The starting design is an 89-residue minibinder of three helices, which lays its first helix against a largely helical face of a TusA family sulfurtransferase from an Anaerolineales bacterium. All structures and outcomes described here are model predictions rather than experimental findings.

Target sequence: MTNTPKPDQTIDLTGLRCPNLVIAIIAALRPMRHPQILQVIANDLTAPSNVSAWARQSGHALLEMYEENGRFIFYLQRAQHVSAASPSFNQQEAL

Starting design: SNNNNLSAAEIRQEAIEEFLDFKEAQAQRLIERVGVDEGSDDEQAERFADELVEKFGFDGSATARYAIRRLRRRIRRAVRRYRRRKAAQ

Co-folded model of the target and the binder:
């Protein structure tokens, strides 16, 4: 796919499983700023579900996700502000 | 407070707290959807924590054990709040 975003940083988290996988992604995104993009490489079978759910709740945009060579690749765009349990975000999602 | 120059350890601890907020929100939604069974608050907290850990995965690391211990405490409080609300209805 030629539509893949250009990442500002890449982290290879193969071999990590949850919860450390998601904790590492959170830690990598915290010093980043919108609209920067983090590429994440993982092979934990729960990663597609868990990373997607976390990005949705946190407000980071999951721009692209695909599987390649037994690995999952995620492109996460840093939100303008980190939403740690925003009522308005949860309210919008419930609609 | 000095918030512009967080150390790597501080960034990681904040990431753990954000992860716990994420899992607690999932637990709260699960509690509301399926309700709380008989047994102590601790027994129910273990039930919900075990279900979330099974679906999320667990690597046995010290960080994972710490995070799960912290999550069980948060879920126990959520179970108590749910039971109090139901008793008042």
């Amino acid at each position: 796919m030629t539509n893949t975003p250009k990442p500002d940083q890449t982290i290879d988290l193969t071999g990590l499983r949850c919860p450390n996988l998601v904790i590492a992604i959170i830690a990598a995104l915290r010093p980043m700023r919108h609209p920067q993009i983090l590429q994440v490489i993982a092979n934990d079978l729960t990663a597609p579900s868990n990373v997607s759910a976390w990005a949705r709740q946190s407000g980071h945009a999951l721009l692209e996700m695909y599987e390649e060579n037994g690995r999952f690749i995620f492109y996460l765009q840093r939100a303008q502000h980190v939403s740690a349990a925003s009522p308005s975000f949860n309210q919008q999602e419930a609609l | 407070s000095n918030n512009n120059n967080l150390s790597a350890a501080e960034i990681r601890q904040e990431a753990i707290e954000e992860f716990l907020d994420f899992k607690e929100a999932q637990a709260q939604r699960l509690i509301e959807r399926v309700g709380v069974d008989e047994g102590s608050d601790d027994e129910q907290a273990e039930r919900f924590a075990d279900e979330l850990v099974e679906k999320f995965g667990f690597d046995g690391s010290a960080t994972a054990r710490y995070a799960i211990r912290r999550l069980r405490r948060r879920i126990r409080r959520a179970v108590r709040r749910y039971r109090r609300r139901k008793a008042a209805q």

Along the binder's first helix, Ala15, Ile16 and Phe19 cover a nonpolar patch formed by target Pro19, Val22, Ile23, Ile26 and Ala27. Binder Phe22 rests against target Ala53, Trp54 and Gln57, while binder Glu14 and Glu18 form salt bridges with target Arg30. The second helix, the following loop and the third helix add contacts around target Cys18, Pro19 and Asn20. Each trial makes substitutions in the running best, initially this design.

The first trial is Glu18→Asn + Ala25→Arg + Arg29→Ala. Besides its salt bridge, Glu18 contacts target Ile26, and the other two residues only graze target Gln57. The variant ranks about level with the start and is not kept. Asn18 exchanges the salt bridge for a hydrogen bond to target Trp54, and Arg25 lies against target Gln57, so gains and losses may cancel.

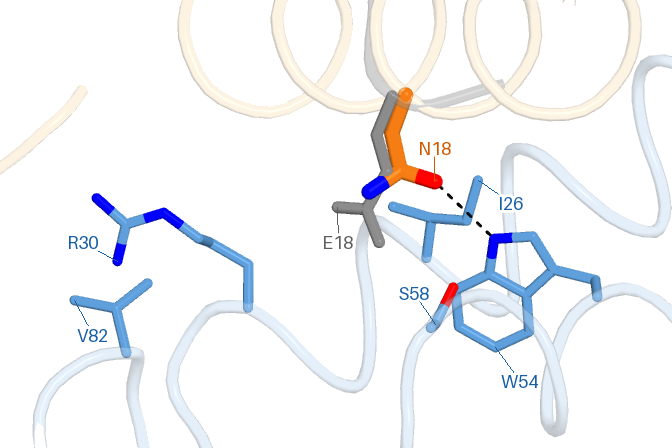
Glu18→Asn, with the old side chain in gray, the new one in orange and target residues, including Ile26, Arg30 and Trp54, in blue. In every panel, a dashed line is a polar contact in that particular model; only those that persist from model to model count as bonds in the text.

Asp21→His + Phe58→Leu alters two marginal contacts, Asp21 with target Gln57 and Phe58 with target Arg17 and Cys18. The pair is disfavored by the calculation. His21 remains marginal and Leu58 has no lasting contact. Leucine may be too short to reach the target loop, although such faint contacts explain little.

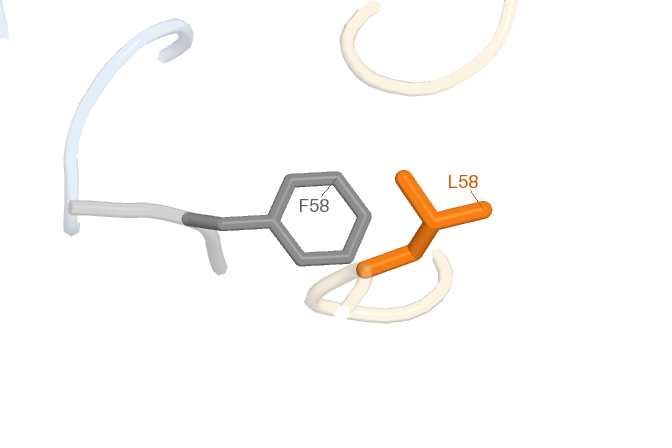
Phe58→Leu, with the old binder superposed on the new pose and no target residue near enough to draw.

In Asn3→Tyr + Ile11→Lys + Glu14→Ile, the original Asn3 is free of the target, Ile11 touches target Ala27 and Arg30, and Glu14 pairs with that arginine. This design ranks better and becomes the running best. Tyr3 now lies against target Arg30 and Pro31, Ile14 contacts Arg30 without a salt bridge, and Lys11 leaves the interface. Nonpolar packing around the arginine may be worth more than a second acidic partner, but no single substitution can be credited.

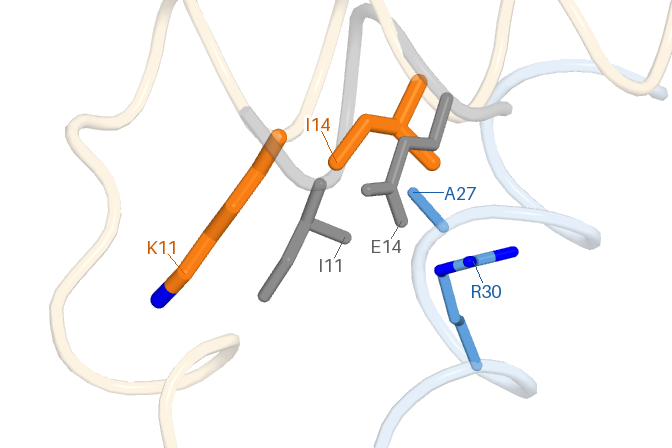
Glu14→Ile and Ile11→Lys beside target Ala27 and Arg30.

Next comes Glu18→Pro + Phe22→Tyr + Phe58→Tyr. Glu18 engages target Ile26 and Arg30, Phe22 sits on target Ala53, Trp54 and Gln57, and Phe58 skims target Arg17 and Cys18. The modelled interface deteriorates sharply. The pose shifts, the salt bridge disappears, and Tyr22 no longer meets target Ala53. Proline, lacking a backbone NH, probably disturbs the helix, and the hydroxyl on Tyr22 may also fit poorly.

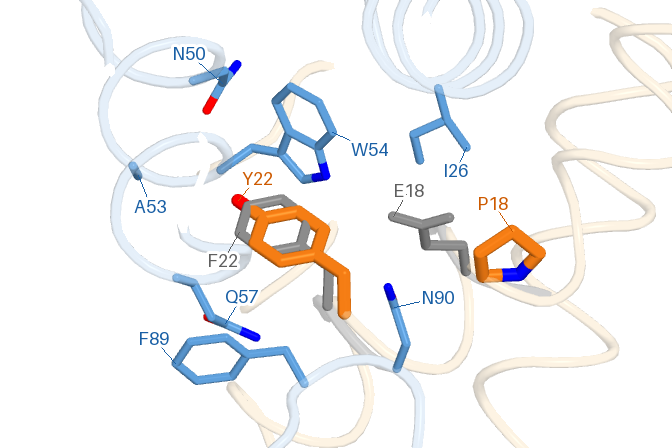
Phe22→Tyr and Glu18→Pro, with target residues including Ile26, Ala53, Trp54 and Gln57.

Phe19→Leu + Phe22→Leu + Asp59→Phe replaces the rings covering target Pro19, Val22, Ile23 and the Trp54 region, along with an aspartate that touches target Arg17 and hydrogen-bonds to target Asn20. The result is predicted to bind far worse. In a shifted pose, Leu19 moves to target Ile26, Leu22 slides off target Trp54, and Phe59 finds no stable partner. The leucines plausibly cannot fill the space left by the rings, though the lost loop contacts could matter as much.

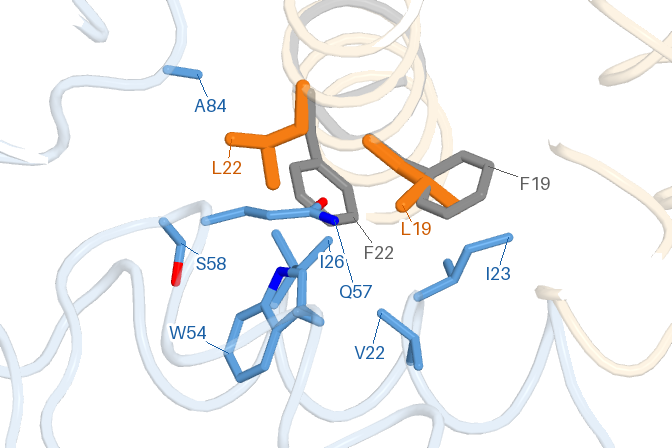
Phe22→Leu and Phe19→Leu near target Val22, Ile23, Ile26, Trp54 and Gln57, with the old binder superposed on the new pose.

Asn4→Ala + Glu38→Pro concerns two loop residues, neither in regular contact with the target. The variant comes out ahead in the prediction, and both substitutions are carried forward. The new residues also stay off the target. Elsewhere, binder Phe58 settles against target Cys18, while binder Phe56 loses its contacts with target Cys18 and Pro19 and a backbone hydrogen bond to target Asn50. Proline may stiffen its loop, but the contacts do not account for the gain.

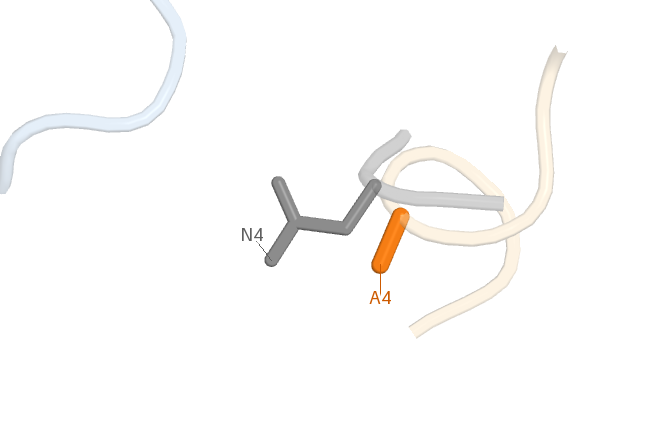
Asn4→Ala, with the old binder overlaid on the new pose and no target residue within drawing range.

Phe19→Ile + Gln26→Asn exchanges a ring that now spans target Cys18, Pro19, Val22 and Ile23, and a glutamine that brushes target Ala53 and Gln57. It ranks far worse than the running best. The binder adopts a different pose, with Ile19 on another surface around target Met65, Tyr66 and Phe72. This suggests that Phe19 anchors the original placement in a way that a smaller, branched side chain cannot.

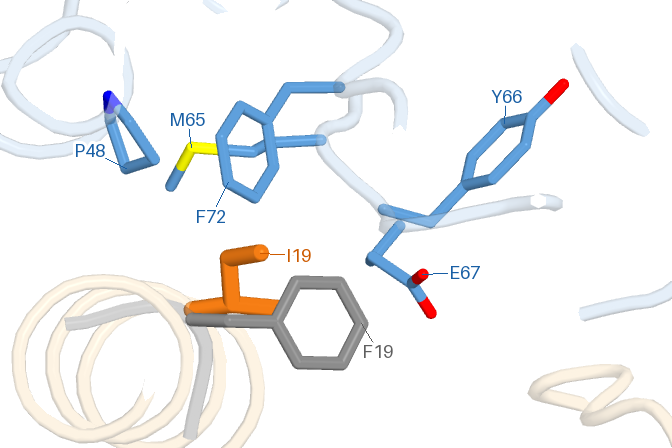
Phe19→Ile among target Pro48, Met65, Tyr66, Glu67 and Phe72, with the old binder overlaid on the new pose.

Before Arg29→Gln + Asp59→Asn, Arg29 hydrogen-bonds to target Gln57, and Asp59 lies against target Arg17 while sharing a backbone hydrogen bond with target Cys18. The calculation strongly disfavors the change. Asn59 keeps that bond and adds others to the same stretch of backbone, but Gln29 disengages, binder Arg12 loses target Asn20, and binder Phe58 loses target Cys18. A negative charge near target Arg17 may help seat the loop, although the two substitutions are not separated here.

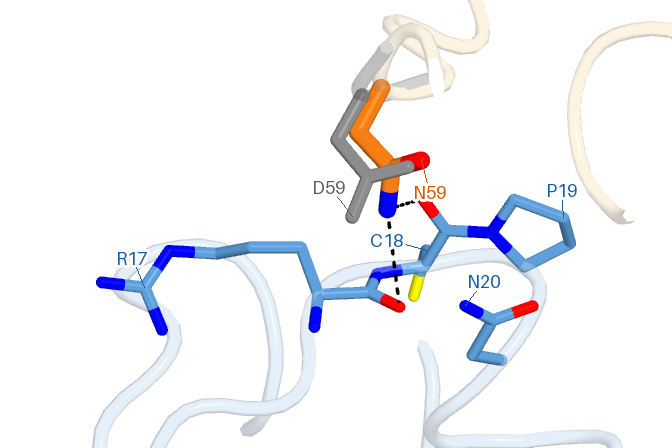
Asp59→Asn beside target Arg17, Cys18, Pro19 and Asn20.

Glu18→Asp + Lys23→Met shortens the acid that meets target Ile26 and Arg30 and replaces a lysine outside the interface. The modelled interface improves, making this the running best. Asp18 preserves both contacts, and Met23 makes none of note. Hydrogen bonds appear from binder Gln26 to target Gln57 and from the binder's Phe56 backbone to target Asn50, while that from binder Ser61 to target Asn20 is lost. The benefit may therefore come indirectly, through a small adjustment in how the helices sit.

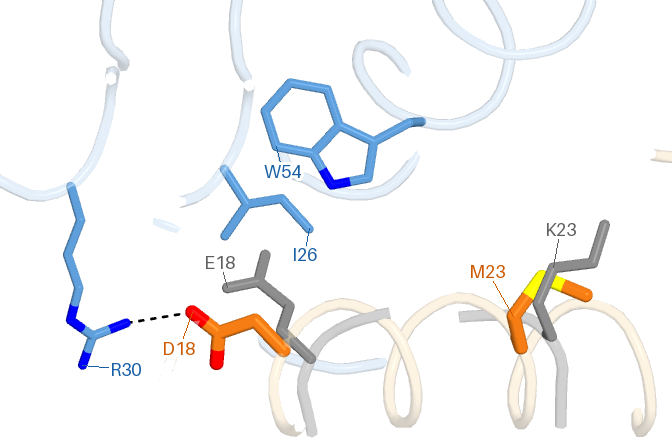
Glu18→Asp and Lys23→Met, with target Ile26, Arg30 and Trp54.

Asp18→Arg + Phe58→Met reverses the charge facing target Arg30 and replaces a ring now resting on target Cys18 and Pro19. The ranking is essentially unchanged, so the running best stands. Arg18 loses the salt bridge but still touches target Ile26, and Met58 retains both of the ring's contacts. The salt bridge thus appears dispensable when packing is preserved.

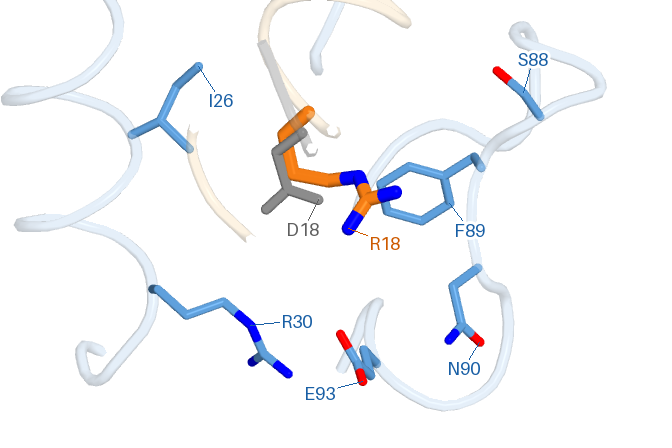
Asp18→Arg, with target residues including Ile26 and Arg30.

In Gln26→Ser + Arg81→Gln, the outgoing glutamine hydrogen-bonds to target Gln57, whereas Arg81, on the third helix, has no target partner. The prediction finds little to choose between the designs, and neither substitution is retained. Ser26 scarcely reaches target Gln57, implying that this hydrogen bond contributes little.

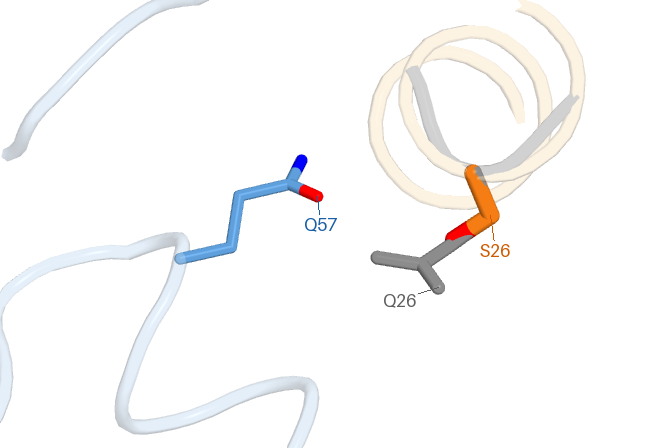
Gln26→Ser near target Gln57, with the old binder superposed on the new pose.

Ala4→Asn + Asp18→Glu restores two starting residues, at a position off the interface and at one contacting target Ile26 and Arg30. The variant ranks about the same and is set aside. Glu18 reproduces the aspartate's contacts, and Asn4 remains unengaged. By inference, their earlier companions in the binder, Pro38 and Met23, are the likelier sources of those two gains.

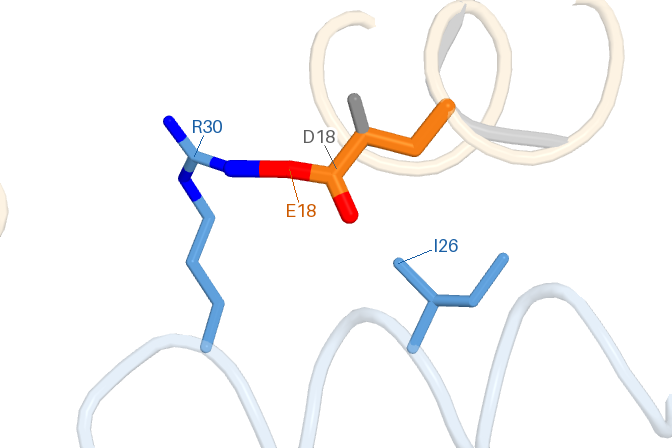
Asp18→Glu beside target Ile26 and Arg30.

Ile14→Gln + Arg29→Asn replaces an isoleucine lying on target Arg30 and an arginine now close to the like charge of target Arg56. Predicted binding holds steady, leaving the running best in place. Gln14 still lies against target Arg30, so this contact seems not to require a strictly nonpolar residue. Asn29 withdraws from the target, with no evident reward for relieving the repulsion.

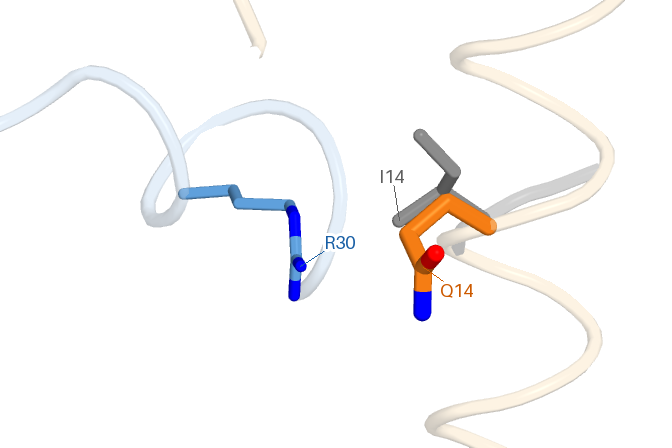
Ile14→Gln against target Arg30.

Gln28→Phe + Glu32→Thr + Ser61→Ile involves two first-helix residues clear of the target and a loop serine that lightly touches target Pro19 and Asn20. The design comes out far behind in the prediction. Phe28 and Thr32 stay unengaged and Ile61 only grazes target Asn20, yet the pose shifts: binder Phe19 and Asp59 lose their links to target Cys18, and binder Thr63 leaves target Asn20. Isoleucine may distort the loop, though effects of the other substitutions on the fold cannot be excluded.

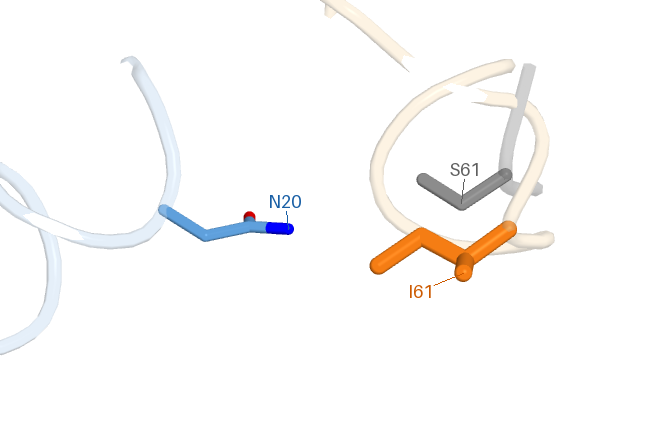
Ser61→Ile near target Asn20, with the old binder overlaid on the new pose.

Gln26→Asn + Phe56→Met changes the hydrogen-bond partner of target Gln57 and a second-helix residue that meets target Asn50 through packing and a backbone hydrogen bond. The calculation has no clear preference, and the variant is not adopted. Asn26 loses its bond, while Met56 keeps the Asn50 contacts, touches target Cys18 and bonds through its backbone to target Thr46. A flexible nonpolar chain appears adequate here.

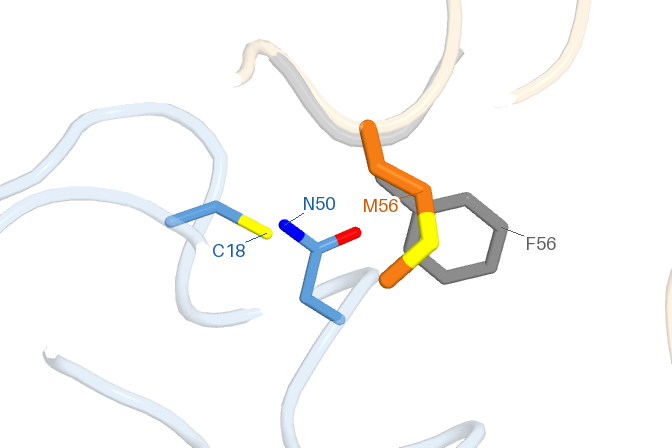
Phe56→Met with target Cys18 and Asn50.

In Arg12→Leu + Arg29→Gln + Ala78→Leu, Arg12 initially hydrogen-bonds to target Asn20, Arg29 sits near target Arg56, and Ala78 is outside the interface. The design ranks on a par with the running best, which is retained. Leu12 merely brushes target Ile23, Gln29 and Leu78 lack target partners, and binder Gln26 loses its hydrogen bond. Binder Ser61 regains its bond to target Asn20, perhaps compensating. The tolerance of Gln29 here points to Asp59→Asn as the likelier cause of the earlier loss when those two were combined.

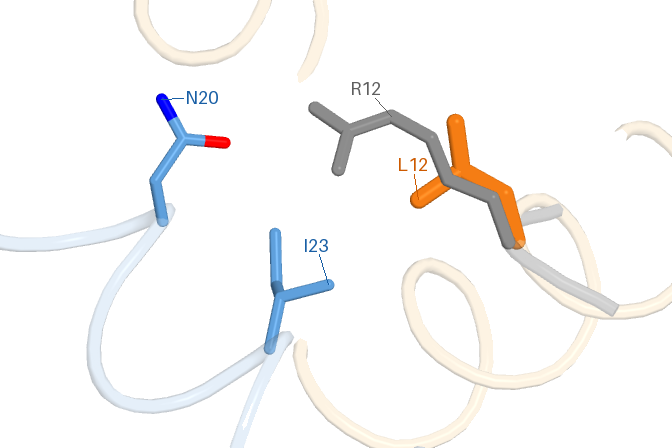
Arg12→Leu beside target Asn20 and Ile23.

The best design overall carries Asn3→Tyr + Asn4→Ala + Ile11→Lys + Glu14→Ile + Glu18→Asp + Lys23→Met + Glu38→Pro. It ranks far better than the start, and its interface is predicted with confidence.

Final design: SNYANLSAAEKRQIAIEDFLDFMEAQAQRLIERVGVDPGSDDEQAERFADELVEKFGFDGSATARYAIRRLRRRIRRAVRRYRRRKAAQ

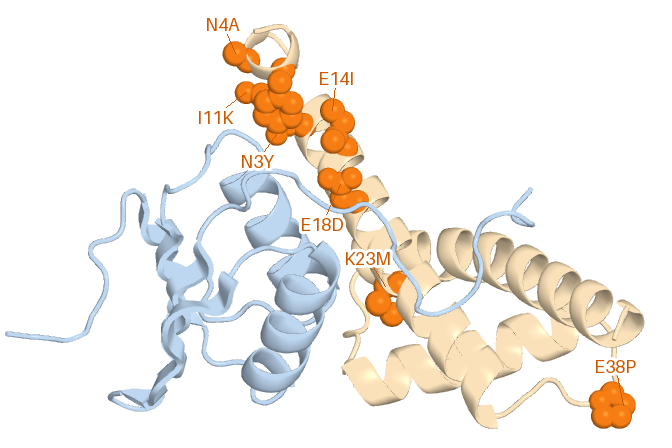
The final complex, with the target in pale blue, the binder in pale orange and side chains that differ from the start as orange spheres.

Against this target, the predictions favor a helix presenting two phenylalanines: Phe19 on target Cys18, Pro19, Val22 and Ile23, and Phe22 on target Ala53, Trp54 and Gln57. Binder Ala15 and Ile16, never varied, complete this nonpolar face. They also favor Asp59 beside target Arg17 and a large nonpolar residue, phenylalanine or methionine, at binder positions 56 and 58. Around target Arg30, the preferred design packs Tyr3 and Ile14, with glutamine an acceptable alternative to the latter. Binder position 18 accepts acidic, amide or basic side chains that reach target Ile26, and the polar contacts from binder positions 12, 26 and 29 seem replaceable. Binder Met23 and Pro38 appear worth keeping despite lying off the interface.

The changes to avoid, each seen only alongside other substitutions, are smaller aliphatic residues in place of Phe19 or Phe22, tyrosine at binder position 22, proline within the contact helix, loss of Asp59, and leucine at 58 or isoleucine at 61 in the binder's loop. Most of the large predicted losses accompany a displaced pose, so the calculation appears to value a well-seated aromatic pair and loop above additional hydrogen bonds.